The target is a WGR domain-containing protein from Aliarcobacter lanthieri.

Target sequence: MTVVLKKSVNKNERYYNISILANLFGDYIVERIFGNTRYSSPTGHLKSIFTNKKEAYSYLEKILSSKIKKGYKIFSSSIDTNYEHKRNI

Starting nanobody, numbered sequentially along the chain: QVKLEESGGGLVQAGGSLRLSCAASGRTSSIFLLGWFRQTPGKERELVAAIITKDGYTHYADSVKGRFTISRDNAKSTVYLQMNSLKPEDTAVYYCAALDSENMQFYWGPGTQVTVSS

Modelled complex:
């Protein structure tokens, strides 16, 4: 799962990308990549590793809630709304 | 599994109002975020309004602040979007969306068309 959040501050757009995925060891990795769209590189790139799925999801929920309350808006580019969609693209 | 069904879309003149409803059914007790997104052809879905269910915090896109109001009926697991002072730019398919915190899964309704004529 990946969630893209964005916030406009005057002429600048800030982004905050949050993803969760399992690795080959069965750990859950919450990855956060954030910055300002005017630069080619992120301001930060953080990984948090959990051995417990519920702890990873609770952490992700806490971050999402915090960013929403700071005025970030969800842009959901990773959500598949047409799951039956052909995989020819 | 969470199932979402929207209603209340349609055609309206600019300056008019519509009220969208979304009924949530299934396992709704772990929904932590419930709200509305909209999409125009060729663009990504964008947030319109959302409620954090734990504390009732409401959140709006800047483009709809002061015109749209999100509300929730907890007893019926229903969320509403009151859309006032509608503009042609509000024309889109409006999707009800829920984020379930127990599986971190987004659930979407089929969408309802809102068309605002000038």
């Amino acid at each position: 799962m990946t969630v893209v959040l964005k916030k406009s501050v005057n002429k600048n757009e800030r982004y905050y990308n949050i993803s969760i995925l399992a690795n080959l060891f069965g750990d859950y990795i919450v990855e956060r990549i954030f910055g300002n769209t005017r630069y080619s590189s992120p301001t930060g790139h953080l990984k948090s590793i959990f051995t417990n799925k519920k702890e990873a999801y609770s952490y992700l929920e806490k971050i999402l809630s915090s960013k929403i309350k700071k005025g970030y808006k969800i842009f959901s580019s990773s959500i598949d709304t047409n799951y039956e969609h052909k995989r020819n693209i | 599994q969470v199932k979402l069904e929207e209603s209340g879309g349609g055609l309206v003149q600019a300056g008019g109002s519509l009220r969208l409803s979304c009924a949530a059914s299934g396992r709704t007790s772990s929904i932590f975020l419930l709200g509305w997104f909209r999409q125009t052809p060729g663009k990504e879905r964008e947030l319109v309004a959302a409620i954090i269910t734990k504390d009732g915090y409401t959140h709006y896109a800047d483009s709809v602040k002061g015109r749209f109001t999100i509300s929730r009926d907890n007893a019926k697991s229903t969320v509403y979007l009151q859309m006032n002072s509608l503009k042609p730019e509000d024309t889109a398919v409006y999707y009800c969306a829920a984020l379930d915190s127990e599986n971190m899964q987004f659930y979407w309704g089929p969408g309802t068309q809102v068309t605002v004529s000038s």

All structures and outcomes here come from computation, not from measurement.

The first variant combines D55Q and H59F in CDR2 with S101A in CDR3. The binder's Asp55 forms a salt bridge with target Lys69, His59 rests on target Ile68 and Gly71, and Ser101 grazes target Tyr57 and Glu61. This variant is predicted to be a much weaker binder than the starting design. It has no reliably modelled pose. Losing the charge pair with Lys69 is a plausible cause, though the three swaps cannot be separated.

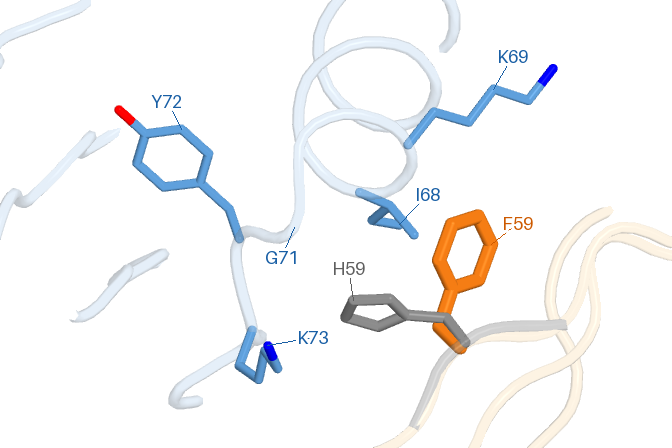
H59F on the earlier pose near target Ile68 and Gly71, with the old side chain gray, the new one orange and target residues blue. Only one of the repeated predictions is pictured each time, with dashes for its possible hydrogen bonds; the text follows the consensus of the predictions, so the two can differ.

The next variant makes E102S and M104F in CDR3. Binder Glu102 only brushes target Tyr57, while Met104 lies against target Met1, Tyr57 and Leu60. Against the starting design, these swaps are predicted to make a better binder, and both are carried forward. Phe104 keeps the methionine's partners and adds target Val3 and Leu64, while Ser102 stays peripheral. Binder Ile52 gains target Ile68, and His59 loses target Gly71. The aromatic ring may better fill the hydrophobic space between the target's helix and strands, although removing the negative charge could also contribute.

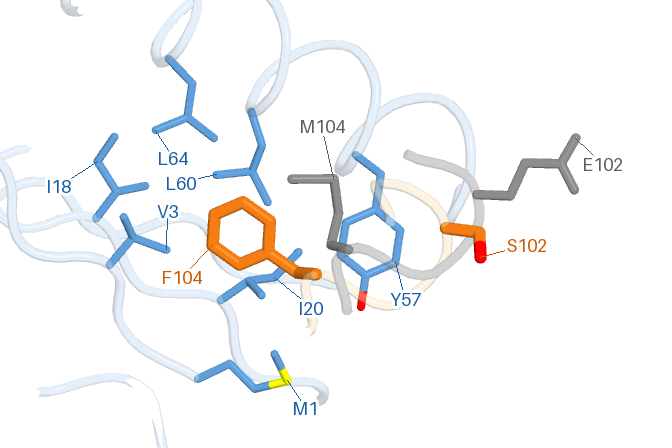
M104F and E102S with target Met1, Val3, Tyr57, Leu60 and Leu64.

Also in CDR3 come S101R, Q105L and F106L. In the best design so far, Ser101 hydrogen-bonds to target Glu61, Gln105 scarcely reaches target Met1, and Phe106 sits against target Ile74 and Ile79. Once these swaps are in the sequence, predicted affinity is much higher, and all three are kept.

Arg101 now forms a salt bridge with target Glu61, and Leu105 takes over the contact with target Ile79. Leu106 lies along target Ser76 and Ser77, making a backbone hydrogen bond to the latter. Binder Phe32, Leu33 and Glu44 gain target Ile68, Ile74 and Phe75 respectively, while Phe104 loses target Val3. Charge pairing on the helix and a closer fit along the strand probably act together.

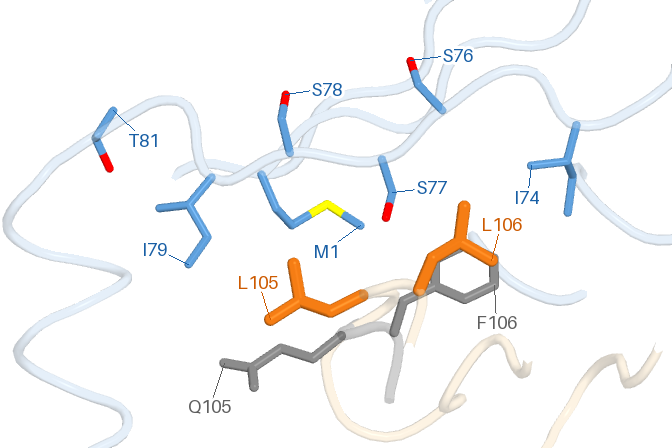
F106L and Q105L beside target Ile74, Ser76, Ser77 and Ile79.

The swaps D55E, Y57R and S102K follow. Binder Asp55 pairs with target Lys69, and the binder's own Tyr57, in CDR2, covers target Ile68 and Lys69. Ser102 lightly touches the target's Tyr57. The modelled complex is likely much looser than with the best design so far, and its geometry is uncertain. Arginine may be unfavorable because it replaces an aromatic surface with a positive charge beside the target's lysine.

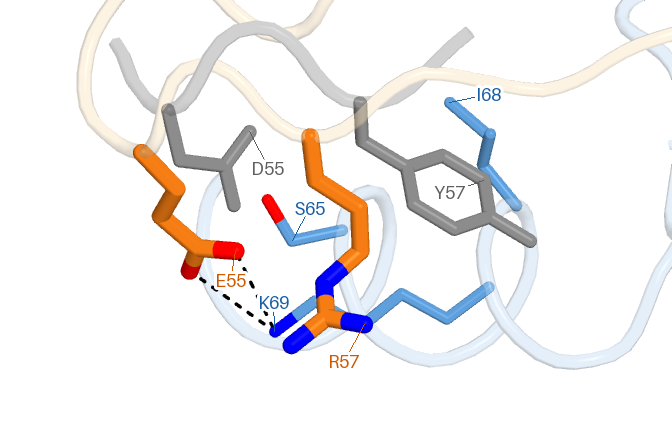
Y57R and D55E facing target Ser65, Ile68 and Lys69.

Another variant carries L105Q and L106W, replacing the leucine on target Ile79 and the leucine along target Ser76 and Ser77. The predicted outcome is a large loss of affinity. The binder shifts: Gln105 hydrogen-bonds to target Thr81, and Trp106 meets target Ile74 and Ile79 without the backbone bond to Ser77. Binder Phe32, Leu33 and Glu44 lose their recently gained contacts. New interactions, including a salt bridge from binder Asp62 to target Lys73, apparently do not compensate. Tryptophan takes the same partners that Phe106 did, suggesting that a bulky ring here prevents the closer fit along the strand.

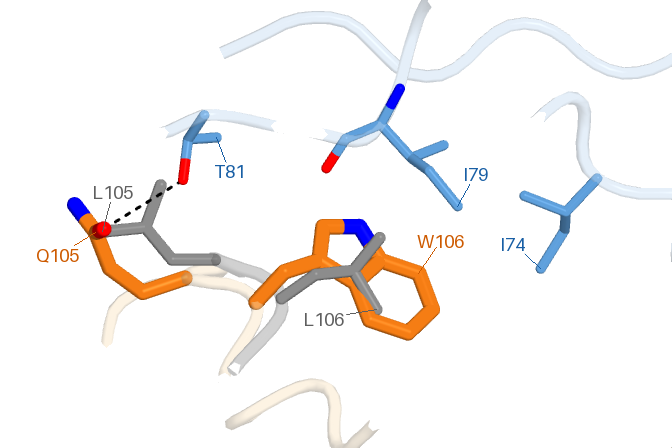
L106W and L105Q near target Ile74, Ile79 and Thr81, with the old binder laid onto the new pose.

Next, F32I and L33I in CDR1 accompany Y57D. Binder Phe32 spans Glu61, Leu64, Ser65 and Ile68 on the target helix, Leu33 touches target Ile74, and binder Tyr57 covers target Ile68 and Lys69. With these swaps engineered in, the target is expected to find the nanobody a far looser partner. No dependable pose emerges. Removing two aromatic rings probably leaves much of the helix face uncovered.

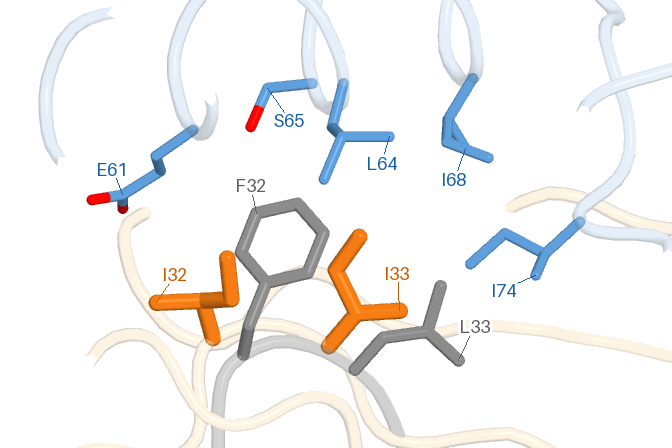
F32I and L33I with target Glu61, Leu64, Ser65, Ile68 and Ile74.

The pair N103Y and L106N changes an asparagine that skims target Met1 and Tyr57, and the leucine beside target Ser76 and Ser77. This variant is computed to be a much weaker binder than the best design so far, with no trustworthy placement. Asparagine is close to leucine in size but polar, so it may pack poorly at 106, and the tyrosine could also crowd the loop.

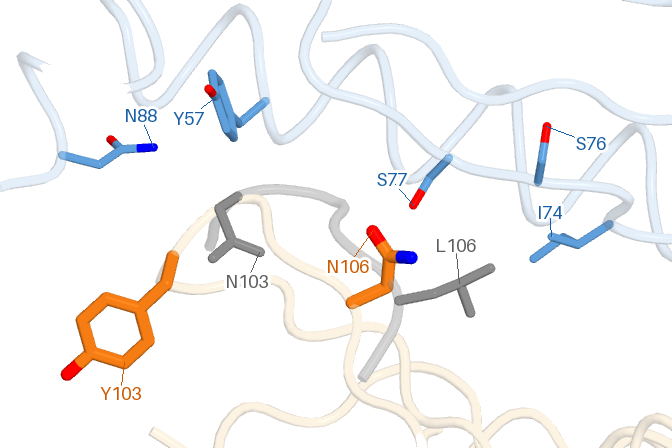
L106N and N103Y on the earlier pose, near target Tyr57, Ile74, Ser76 and Ser77.

With K54P and S102V, the residues replaced make only glancing contacts, Lys54 with target Glu61 and Ser102 with target Tyr57. Against the best design so far, the swaps are predicted to leave a far poorer binder, whose pose is unresolved. The contacts do not explain this. Proline and valine both restrict the backbone, so altered loop shape is one possibility.

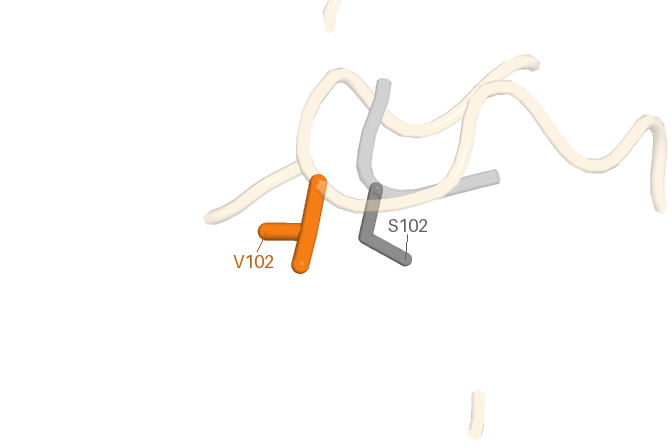
S102V, with no target residue close enough to be drawn.

The swaps N103V and F104V place two valines in CDR3. Asn103 is marginal to the interface, whereas Phe104 contacts target Met1, Tyr57, Leu60, Glu61 and Leu64 and makes a backbone hydrogen bond to target Ser77. With both valines in place, affinity is expected to be much lower. The binder cannot be placed with confidence, and valine is probably too short to fill the space the ring occupies.

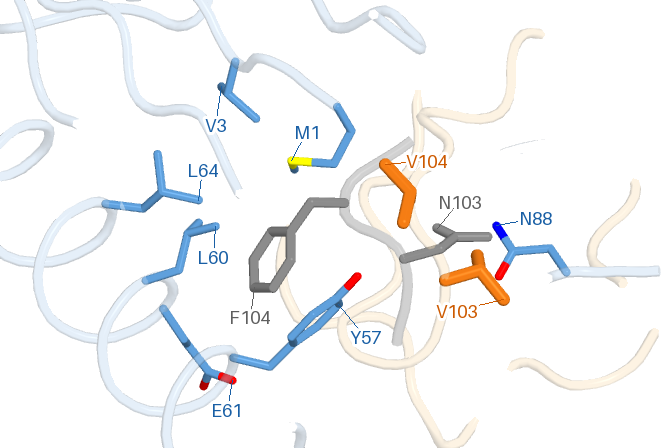
F104V and N103V on the earlier pose, with target Met1, Val3, Tyr57, Leu60 and Leu64.

The following variant makes F32L and L106A, changing the ring that lies across the target helix and the leucine on target Ser76 and Ser77. The resulting complex is predicted to be far looser than with the best design so far. No clear binding arrangement is found. Both side chains shrink, which may weaken packing on helix and strand at once.

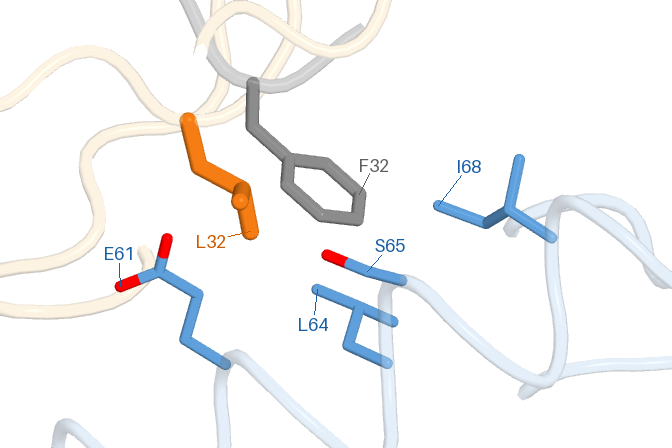
F32L against target Glu61, Leu64, Ser65 and Ile68.

Then come Y57K, S102R and L106V. Binder Tyr57 rests on target Ile68 and Lys69, Ser102 grazes target Tyr57, and Leu106 follows the target strand at Ser76 and Ser77. The prediction is a steep drop in affinity, with no settled pose. Like arginine earlier, lysine at 57 may repel target Lys69, although either of the other swaps could contribute.

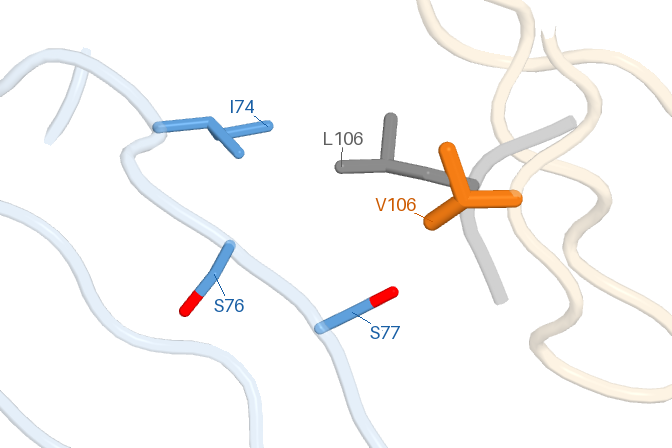
L106V on the earlier pose, beside target Ile74, Ser76 and Ser77.

The pair N103D and L106S alters the asparagine at the edge of target Met1 and Tyr57, and the leucine whose backbone interaction is with target Ser77. If these swaps are introduced, the target is predicted to find the binder a much looser partner. The new contacts cannot be assigned reliably. Serine can still make backbone hydrogen bonds, so the missing nonpolar bulk may be what matters at 106.

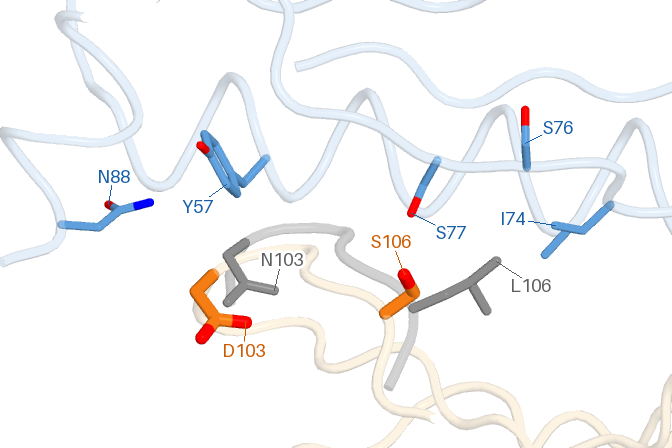
L106S and N103D on the earlier pose, with target Tyr57, Ile74, Ser76 and Ser77.

In the variant with I52A and F104I, the swaps affect a CDR2 contact with target Ile68 and the ring nestled among target Met1, Tyr57, Leu60 and Leu64. It is modelled as a much weaker binder than the best design so far and lacks a convincing pose. Isoleucine, like valine, is hydrophobic but branches near the backbone, so position 104 may need reach as well as nonpolar character. Trimming Ile52 could add to the loss.

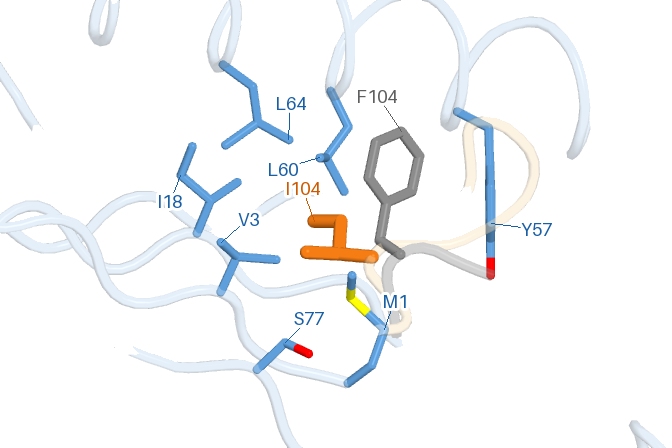
F104I on the earlier pose, among target Met1, Val3, Tyr57, Leu60 and Leu64.

Another combination is F32Y, R101E and L105I. Binder Phe32 lies on the target helix, Arg101 pairs with target Glu61, and Leu105 touches target Ile79. Relative to the best design so far, these swaps are expected to give a far poorer binder. Its position on the target is uncertain. The simplest inference is that Glu101 turns attraction to Glu61 into repulsion, so little can be concluded about the two conservative swaps.

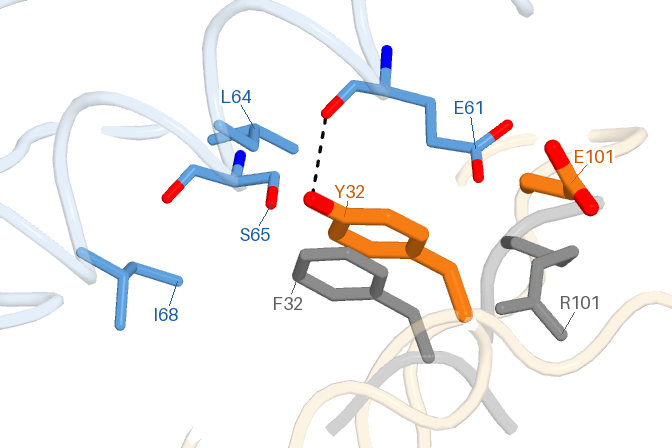
F32Y and R101E near target Glu61, Leu64, Ser65 and Ile68.

The swaps L99Y and S102W put aromatic rings into CDR3. Leu99 makes faint contact with target Leu64, Ile74 and Ser77, as Ser102 does with target Tyr57. Once both are present, computed affinity is much lower, and no pose is well supported. A lightly touching side chain need not have much room around it, and either ring may be too bulky.

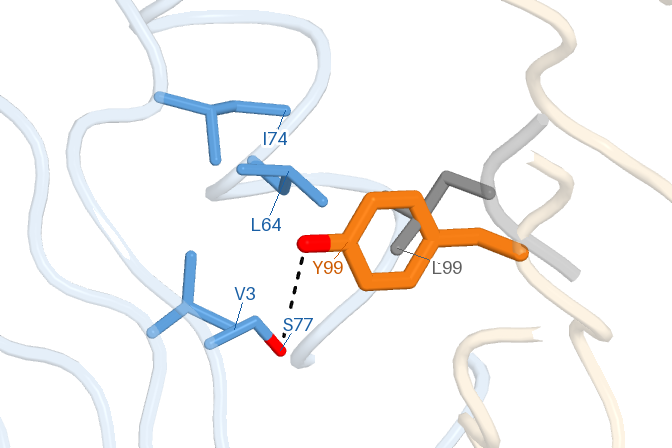
L99Y with target Val3, Leu64, Ile74 and Ser77.

The pair L99M and N103D also lies in CDR3. Leu99 only just reaches target Leu64, Ile74 and Ser77, and Asn103 skims target Met1 and Tyr57. The modelled complex is likely tighter than with the best design so far, and both swaps are carried forward. Met99 settles against target Val3 and Ile74, while Asp103 remains marginal. Flexible, unbranched methionine may enter a space that neither leucine nor tyrosine fits well. The tolerance of Asp103 here also points to L106S as the likelier problem in their earlier pairing.

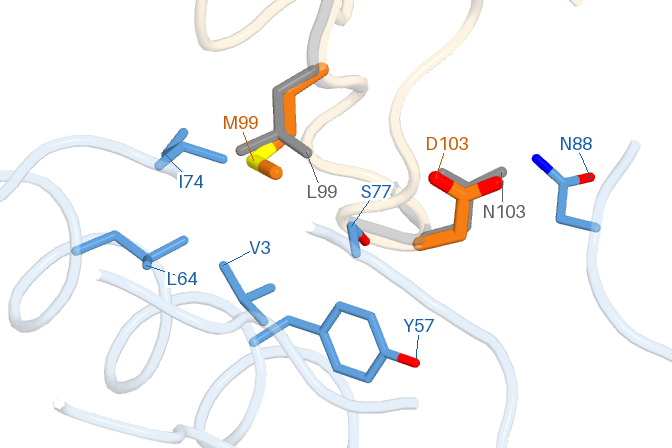
L99M and N103D with target Val3, Tyr57, Leu64, Ile74 and Ser77.

The variant with T53W and D103N enlarges a CDR2 residue that has no consistent target contact and restores asparagine at the fringe of target Met1 and Tyr57. The predicted outcome is essentially no change in affinity, so neither swap is kept. Trp53 finds no steady partner either, and Asn103 makes the same light contacts as aspartate. This suggests that Met99 accounts for the preceding gain, though the accompanying T53W prevents a clean test.

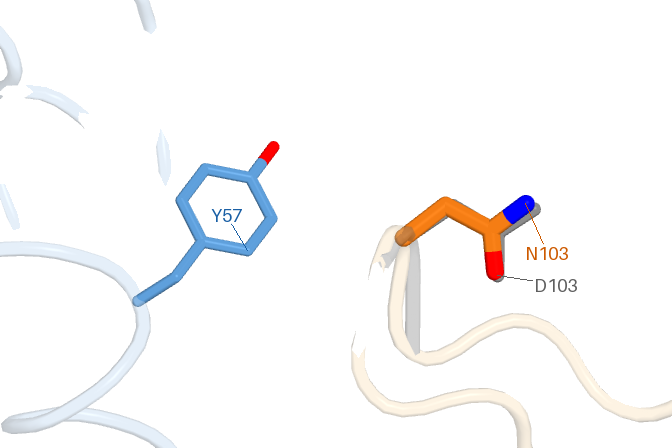
D103N beside target Tyr57.

The best design overall carries L99M, S101R, E102S, N103D, M104F, Q105L and F106L. It is predicted to bind far better than the starting nanobody, with a confidently modelled interface.

Final sequence: QVKLEESGGGLVQAGGSLRLSCAASGRTSSIFLLGWFRQTPGKERELVAAIITKDGYTHYADSVKGRFTISRDNAKSTVYLQMNSLKPEDTAVYYCAAMDRSDFLLYWGPGTQVTVSS

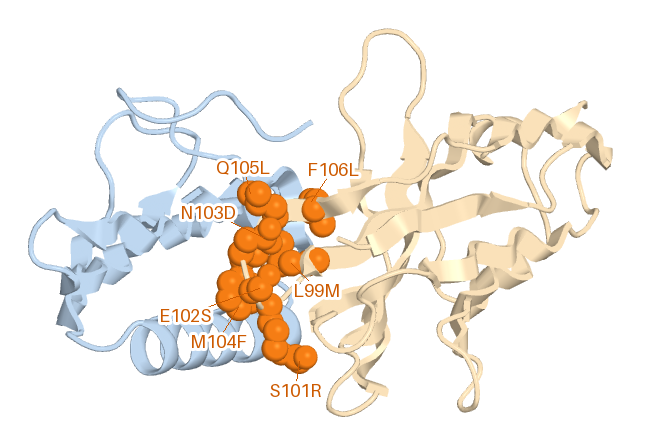
The whole final complex, with the target pale blue, the binder pale orange and side chains that differ from the start as orange spheres.

The predictions favor a binder that fills the hydrophobic surface between the target's helix and strands. In CDR3, this means an aromatic ring at 104 against target Met1, Tyr57, Leu60 and Leu64, and a flexible nonpolar chain at 99 reaching target Val3 and Ile74. Leucines at 105 and 106 follow the target from Ser76 to Ile79. Binder Phe32, Ile52, Tyr57 and His59 cover the helix around target Ile68, while Leu33 and the framework residues Phe37, Glu44 and Leu47 meet target Lys73 to Phe75. Complementary charges complete the interface, with Arg101 opposite target Glu61 and Asp55 opposite target Lys69.

Because the swaps come in groups, what to avoid is an inference from shared patterns. The predictions disfavor variants with valine or isoleucine at 104, a small, polar or bulky aromatic residue at 106, or no ring at 32 or 57. They also argue against adding large rings at 99 and 102 together, and against placing a like charge opposite target Glu61 or Lys69.